The target is a DUF7661 domain-containing protein from Gammaproteobacteria, and the sequence used may be a single domain of it. Its binding site consists mainly of a loop and a neighbouring helix, where acidic side chains lie beside a nonpolar patch.

Target sequence: MKFDIYGRKILEVVRSNGEWLALYPGSGGTKRKAEDIVIPEHLSEDELEEYIADVFHEWATPERSEVRRV

Starting minibinder, 80 residues: QSSAAFMAALAHPENWLPLLRLLERQLDELGDSEAVRELLAKIAEIKRDIAAGDTGMVRRDIVYVLNFVKRLRYRKARAQ

Structure prediction before any mutation:
């Protein structure tokens, strides 16, 4: 699943081996591990958007005020 | 201090203890709660890992604490 974080970045989140893996898209279709967020393994899928919004809240602007699943 | 400056400092192991002290100060400003006590206990664990040379998870664990401190600070500001 993918999240648009306040129009600043797209974060891909994948459930893998009982953990949440967070990835940023790279050039040429490669993906890199997001180094600025650690998603607790116990969060349900429905809790991810709010967690991501809270962690990156400082990126919000009046014009781009939402984290959206895309 | 912005998250970008924090992450830049985190790349250098000599800054790990100073960054943990910053997070402790921010947690102390949030008051006493179970969440704050758990995060302070996690910081103490990270400090022991650094002192023991068990540094494989240190950066990830510091980011985890930062993420939660930011959540708690943001939610407290909204509640006022």
């Amino acid at each position: 699943m993918k999240f648009d974080i306040y129009g600043r970045k797209i974060l891909e989140v994948v459930r893998s081996n009982g953990e949440w893996l967070a990835l940023y898209p790279g050039s040429g279709g490669t993906k890199r591990k997001a180094e600025d967020i650690v998603i607790p393994e116990h969060l349900s899928e429905d809790e991810l958007e709010e967690y991501i919004a809270d962690v990156f809240h400082e990126w919000a602007t009046p014009e781009r005020s939402e984290v959206r699943r895309v | 201090q912005s998250s970008a400056a924090f992450m830049a400092a985190l790349a250098h192991p000599e800054n790990w203890l100073p960054l943990l002290r910053l997070l402790e100060r921010q947690l102390d400003e949030l008051g006493d709660s179970e969440a704050v006590r758990e995060l302070l206990a996690k910081i103490a664990e990270i400090k022991r890992d650094i002192a023991a040379g068990d540094t494989g998870m240190v950066r990830r664990d510091i980011v985890y604490v930062l993420n939660f401190v930011k959540r708690l600070r943001y939610r407290k500001a909204r509640a006022q």

Every verdict on binding here comes from a predicted interface score, and the structures too are computed rather than measured.

The binder presents mostly its fourth helix. Its Arg59, Arg60, Val63, Tyr64 and Asn67 run along the target loop from Glu35 to Pro40, while its Phe68, Lys70, Arg71, Tyr74 and Arg75 reach the target helix from Glu50 to Glu58. From binder helix 1, Ser3 and Met7 meet target Glu58 and Asp36, respectively. Each round modifies the incumbent, the best design so far, and is judged against it. Substituted residues always belong to the binder.

Round 1 changes Ala4 to Asp, Arg60 to Trp, Lys70 to Tyr and Arg75 to His. On the target, Ala4 grazes Glu58, Arg60 rests on Val38 near Lys33, Lys70 hydrogen-bonds to the Val55 backbone, and Arg75 forms salt bridges with Glu50 and Asp54. The variant ranks far lower and cannot be placed reliably. Losing positive charge opposite an acidic site is a plausible cause, though no substitution is isolated.

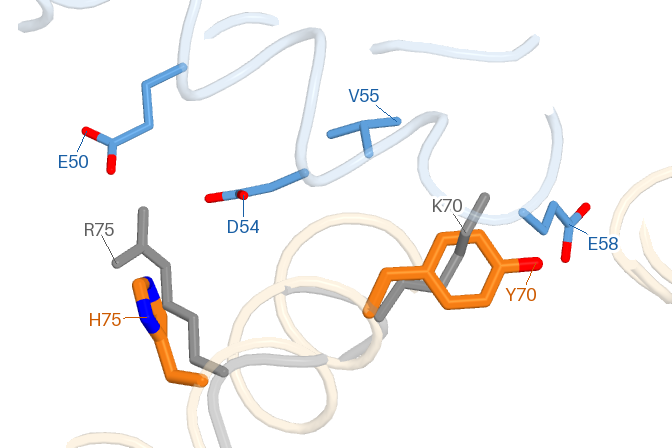
Lys70 to Tyr and Arg75 to His, laid onto the earlier pose near target Glu50, Asp54, Val55 and Glu58, with old side chains gray, new ones orange and target residues blue. Here and below, any dashes link polar atoms that lie close in one sampled model; only those that persist from model to model count as bonds in the text.

Round 2 changes Phe68 to Asn, removing a ring that lies against target Pro40 and Tyr51. The modelled interface improves, and the variant becomes the incumbent. Asn68 only brushes target Tyr51, while binder Arg71 gains contact with target Val55. The ring may have been too bulky for the neighbouring side chains to settle well.

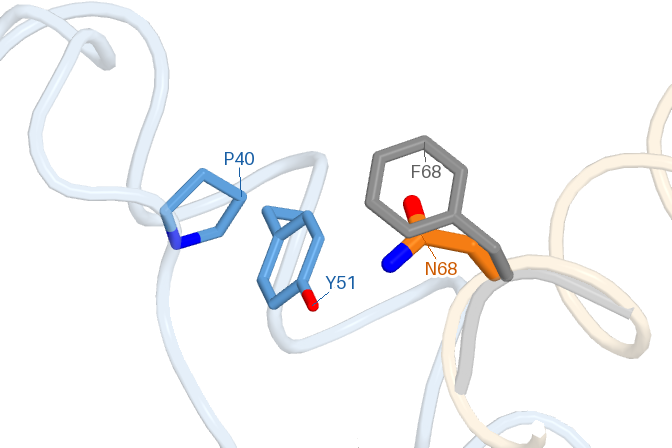
Phe68 to Asn, with target Pro40 and Tyr51.

In round 3 the substitution is Arg71 to Trp. The arginine lies against target Tyr51, Asp54 and Val55 and forms a salt bridge with that aspartate. By the score, the result is greatly inferior. Tryptophan still contacts target Tyr51 and hydrogen-bonds to Asp54, which suggests that a bulky neutral partner cannot replace the charge pair.

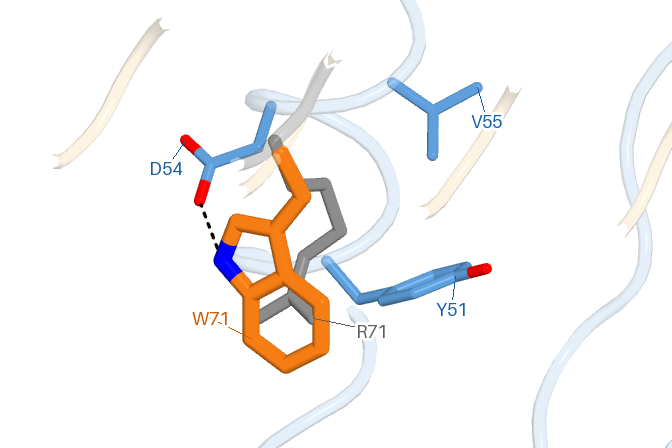
Arg71 to Trp, with target Tyr51, Asp54 and Val55.

Round 4 combines Leu40 to Arg with Asn67 to Gln. Leu40, in helix 3, has no persistent target contact, whereas Asn67 hydrogen-bonds to the backbone of target Asp36 and Val38 and touches Val55. The design underperforms severely in silico, and its placement is uncertain. The longer amide may overshoot its backbone partners, although the new arginine could also disturb the binder's fold.

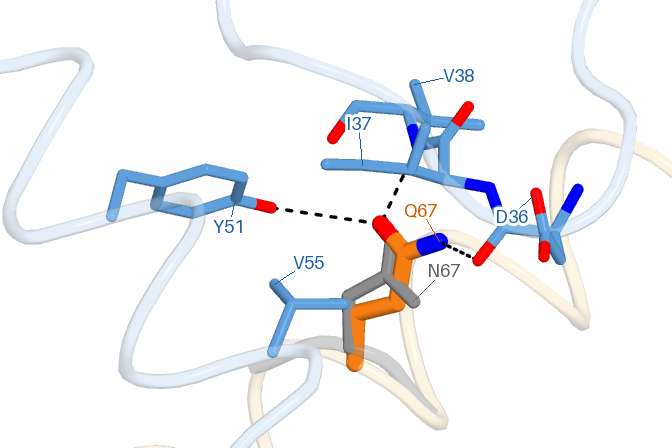
Asn67 to Gln, with target Asp36, Ile37, Val38, Tyr51 and Val55.

Round 5 introduces Arg60 to Leu, Val63 to Ile, Arg71 to Asp and Tyr74 to Phe. Arg60 touches target Val38, Val63 covers target Asp36 through Val38, Arg71 pairs with target Asp54, and Tyr74 leans on target Asp54 and His57. The modelled interface deteriorates sharply, leaving no dependable pose. Repulsion between the new aspartate and target Asp54 is a likely contributor among these changes.

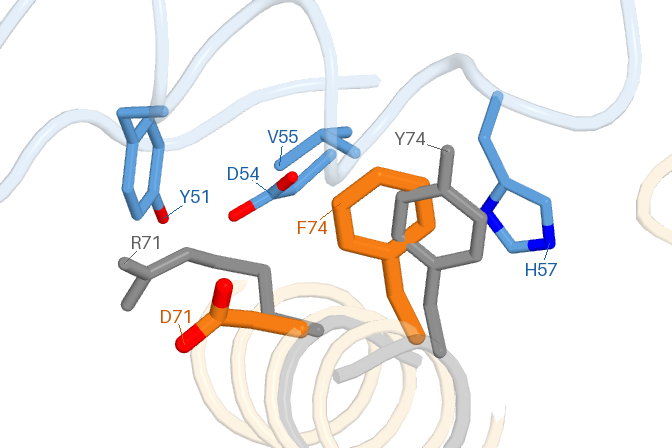
Arg71 to Asp and Tyr74 to Phe, overlaid on the earlier pose with target Tyr51, Asp54, Val55 and His57.

Round 6 changes Gln1 to Lys and Arg75 to Gln. The terminal Gln1 skims target Glu58, and Arg75 bridges target Glu50 and Asp54. This pair ranks much lower, with no clear docking position. Neutralizing position 75 seems the likelier cause, since glutamine cannot form salt bridges.

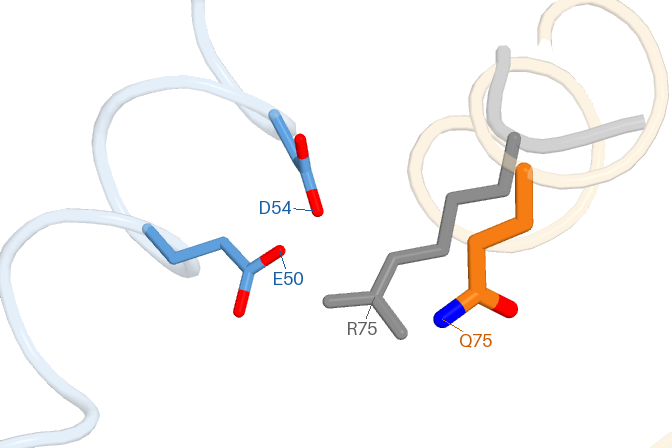
Arg75 to Gln, overlaid on the earlier pose with target Glu50 and Asp54.

Round 7 brings together Arg59 to Ala, Tyr64 to Ala, Asn68 to Met and Arg71 to Lys. The arginines pair with target Glu35 and Asp54, respectively, Tyr64 covers target Val38 and Pro40, and Asn68 grazes target Tyr51. The variant is far inferior by the score, and its contacts cannot be assigned. The alanines probably strip support from the target loop, but their effect cannot be separated from that of the methionine or lysine.

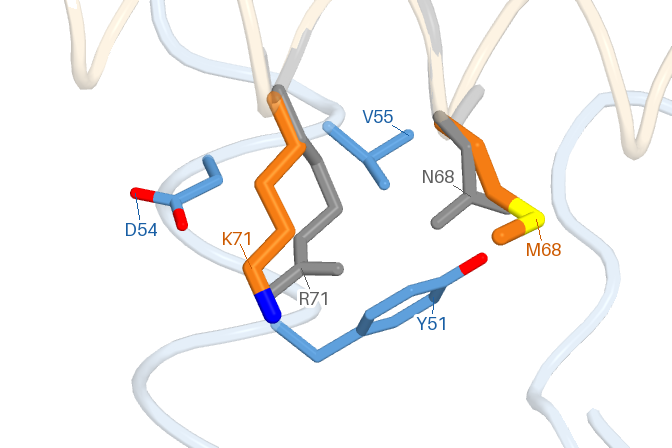
Arg71 to Lys and Asn68 to Met, overlaid on the earlier pose with target Tyr51, Asp54 and Val55.

Round 8 changes only Asn67 to Leu, replacing the amide that bonds to the backbone of target Asp36 and Val38. In silico the design underperforms by a wide margin and finds no convincing orientation. Leucine is similar in size but its side chain cannot hydrogen-bond, so it probably leaves the loop's backbone groups without a partner.

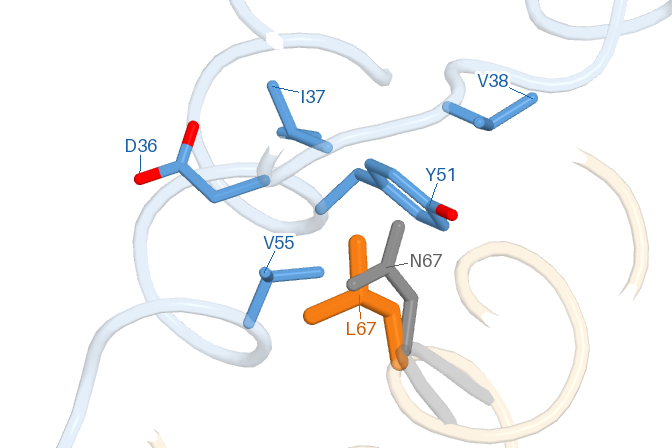
Asn67 to Leu, overlaid on the earlier pose with target Asp36, Ile37, Val38, Tyr51 and Val55.

In round 9, Ser3 to Lys accompanies Asn67 to Asp. Ser3 hydrogen-bonds to target Glu58, and Asn67 to the target loop backbone. The variant ranks far below the incumbent, with an unreliable pose. Aspartate keeps the shape of asparagine but lacks its hydrogen-bond donor and brings negative charge near target Asp36. That could explain the result, though the lysine may contribute.

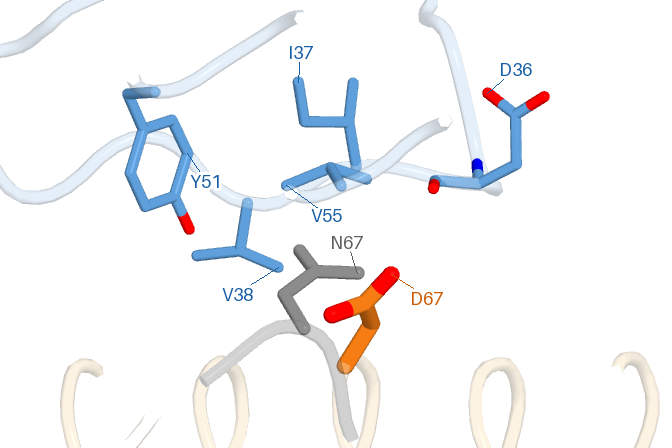
Asn67 to Asp, with target Asp36, Ile37, Val38, Tyr51 and Val55.

Round 10 pairs Asn67 to Gln with Arg75 to Asn, altering the residues that engage the target loop backbone and target Glu50 and Asp54. A large deterioration of the modelled interface follows, and the binding geometry is unresolved. Either a mismatch in amide reach or the missing charge could be responsible.

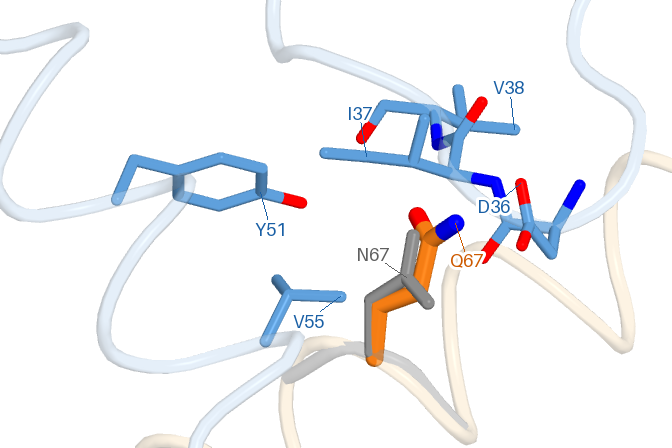
Asn67 to Gln, overlaid on the earlier pose with target Asp36, Ile37, Val38, Tyr51 and Val55.

Round 11 changes Tyr64 to Leu and Lys70 to Trp. Tyr64 lies over target Val38 and Pro40, and Lys70 donates a hydrogen bond to the backbone of target Val55. The score marks the variant as much inferior, and no trustworthy complex emerges. Leucine may cover the loop less well, and a rigid indole may not fit where the flexible lysine reaches.

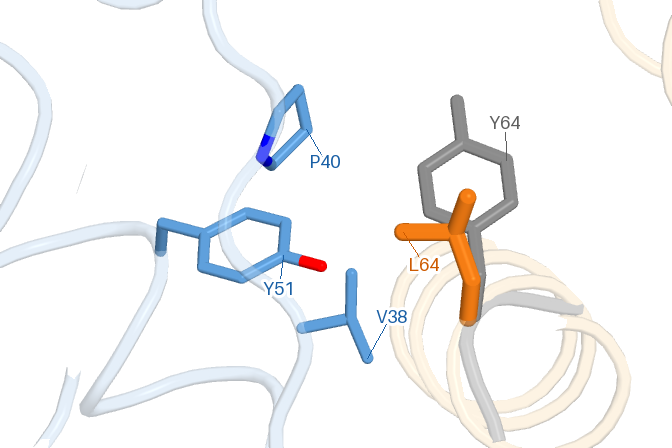
Tyr64 to Leu, overlaid on the earlier pose with target Val38, Pro40 and Tyr51.

Round 12 combines Asp49 to Gly with Asn68 to Leu. Asp49, in helix 3, makes no lasting target contact, and Asn68 scarcely reaches target Tyr51. The variant outperforms the incumbent in silico, and both substitutions are carried forward. Leu68 now sits against target Tyr51, binder Arg71 loses its contact with target Val55, and Gly49 stays out of the interface. Leucine plausibly supplies nonpolar contact without the bulk of phenylalanine, although the glycine may share the credit.

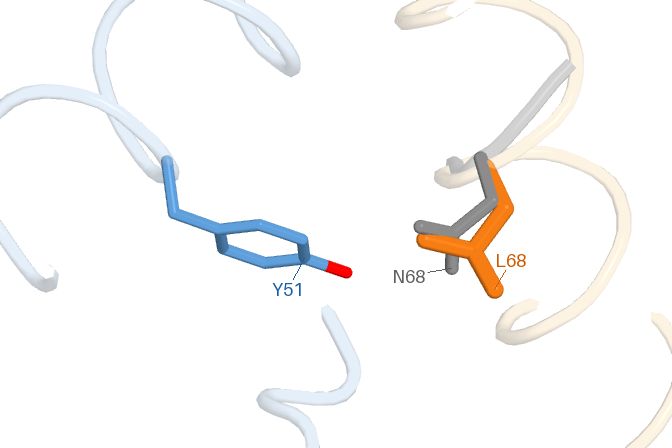
Asn68 to Leu, with target Tyr51.

Round 13 introduces Arg60 to Val and Lys70 to Asn. Arg60 rests on target Val38, close to the like charge of target Lys33, and Lys70 bonds to the backbone of target Val55. The design ranks much lower and lacks a well-defined pose. Any relief of local repulsion is apparently outweighed by the loss of reach or positive charge.

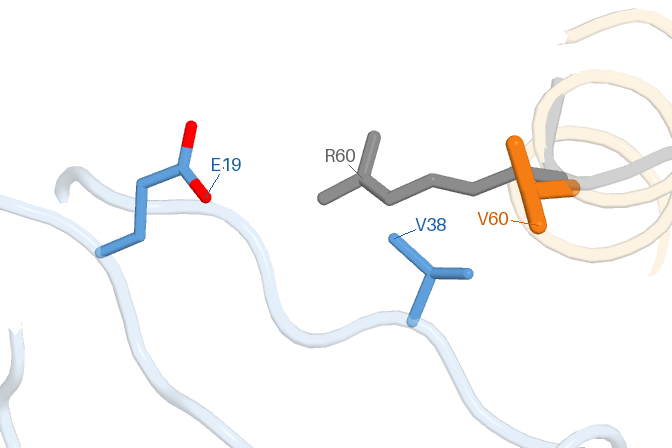
Arg60 to Val, overlaid on the earlier pose with target Glu19 and Val38.

Round 14 makes a substitution in each helix: Ala11 to Glu, Asn15 to Gln, Glu45 to Arg and Leu66 to Phe. None of the original residues consistently touches the target. The variant ranks higher and becomes the incumbent. The new residues also make no steady target contact, but binder Lys70 now lies against target Val55 and His57. A subtle repositioning of helix 4 is possible, yet the contacts do not show which substitution helps or how.

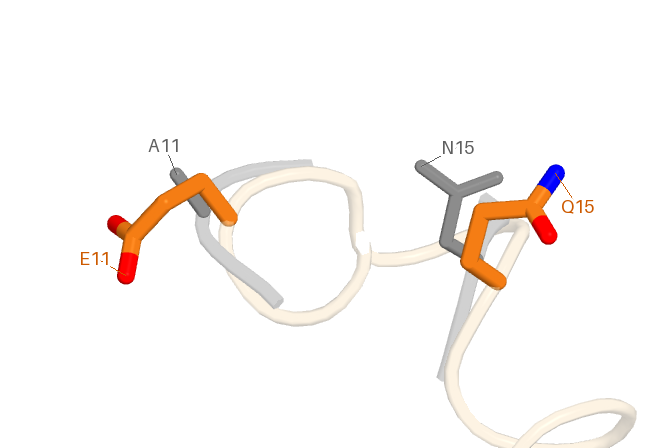
Ala11 to Glu and Asn15 to Gln, with no target residue near enough to draw.

In round 15 the substitution is Tyr74 to Glu, at a ring that leans on target Asp54 and His57. The modelled interface deteriorates greatly, and the binder can no longer be positioned with confidence. Glutamate removes the aromatic surface and probably repels target Asp54.

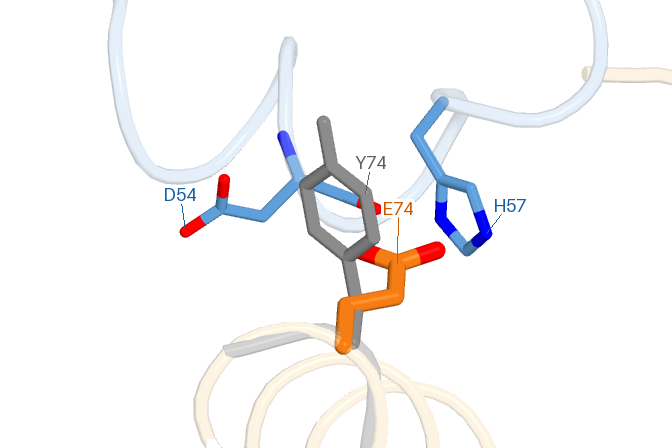
Tyr74 to Glu, overlaid on the earlier pose with target Asp54 and His57.

Round 16 changes Tyr64 to Ile and Tyr74 to Asn. The first ring covers target Val38 and Pro40, and the second target Asp54 and His57. The variant is far inferior by the score. Ile64 retains only target Val38, while Asn74 keeps the tyrosine's partners. Elsewhere, binder Leu68 leaves target Tyr51, binder Lys70 leaves target His57, and binder Arg75 loses its salt bridge to target Asp54. A new backbone hydrogen bond between binder Ser3 and target Glu58 and a salt bridge between binder Arg78 and target Glu50 do not compensate. These scattered changes suggest that one or both rings help to seat the whole helix.

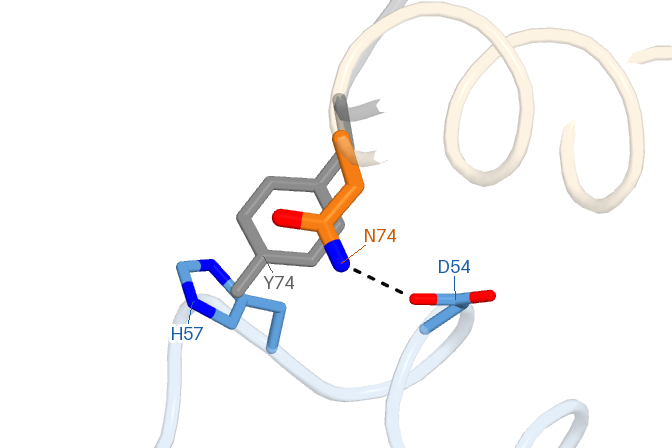
Tyr74 to Asn, with target Asp54 and His57.

Round 17 pairs Tyr74 to Asp with Arg75 to Tyr. Both original residues meet target Asp54, with Tyr74 also touching target His57 and Arg75 pairing with target Glu50. The design underperforms heavily in silico, and its orientation is indeterminate. Adding an acid while removing a base probably sets this end of the helix against the target's negative charge.

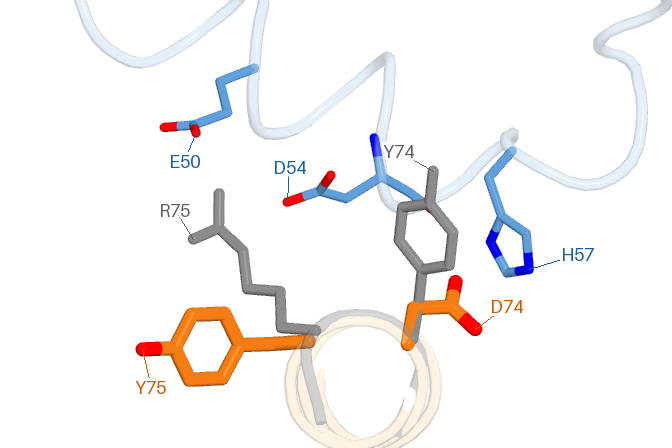
Tyr74 to Asp and Arg75 to Tyr, overlaid on the earlier pose with target Glu50, Asp54 and His57.

Round 18 changes Arg75 to Glu, reversing the charge that pairs with target Glu50 and Asp54. The variant ranks far lower, with no credible placement on the target. Attraction to these acids has most likely become repulsion.

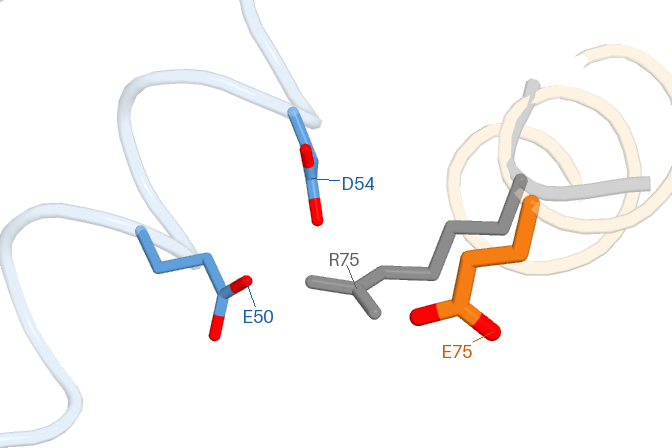
Arg75 to Glu, overlaid on the earlier pose with target Glu50 and Asp54.

The best design overall is the incumbent from round 14, which ranks far higher than the start and has a confidently predicted interface. It differs from the start by Ala11 to Glu, Asn15 to Gln, Glu45 to Arg, Asp49 to Gly, Leu66 to Phe and Phe68 to Leu.

Final sequence: QSSAAFMAALEHPEQWLPLLRLLERQLDELGDSEAVRELLAKIARIKRGIAAGDTGMVRRDIVYVFNLVKRLRYRKARAQ

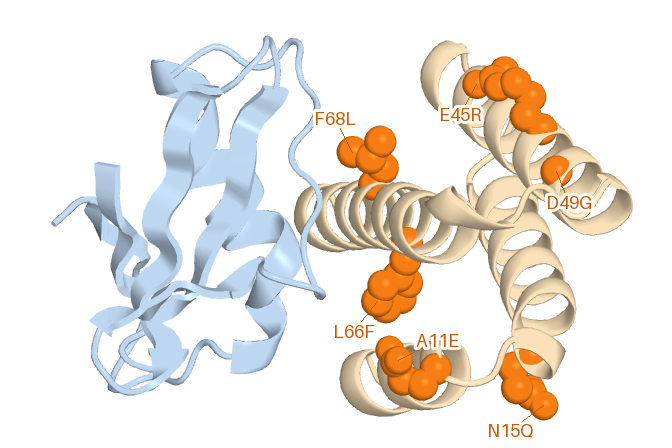
The whole final complex, with the target pale blue, the binder pale orange and side chains that differ from the start as orange spheres.

Against this target, the predictions favor a helix that hydrogen-bonds to the loop backbone, covers the nonpolar patch and answers the acids with positive charge. Single substitutions give the clearest support to binder Asn67, a short amide for the backbone of target Asp36 and Val38; Arg71, a long cation for target Tyr51 and Asp54; Tyr74, an uncharged ring for target Asp54 and His57; and Arg75, a cation for target Glu50 and Asp54. At binder position 68, a side chain smaller than phenylalanine is favored, and the best design places leucine against target Tyr51.

The evidence is weaker for positions changed only in combination. There the models support keeping binder Arg59 opposite target Glu35, binder Arg60, Val63 and Tyr64 around target Val38, and binder Lys70 beside target Val55 and His57, where in the final model it also forms a salt bridge with target Glu58. The predictions disfavor acidic residues facing the target helix, removal of the interface cations, shrinking both tyrosines together, and changes to the length or hydrogen bonding of binder Asn67.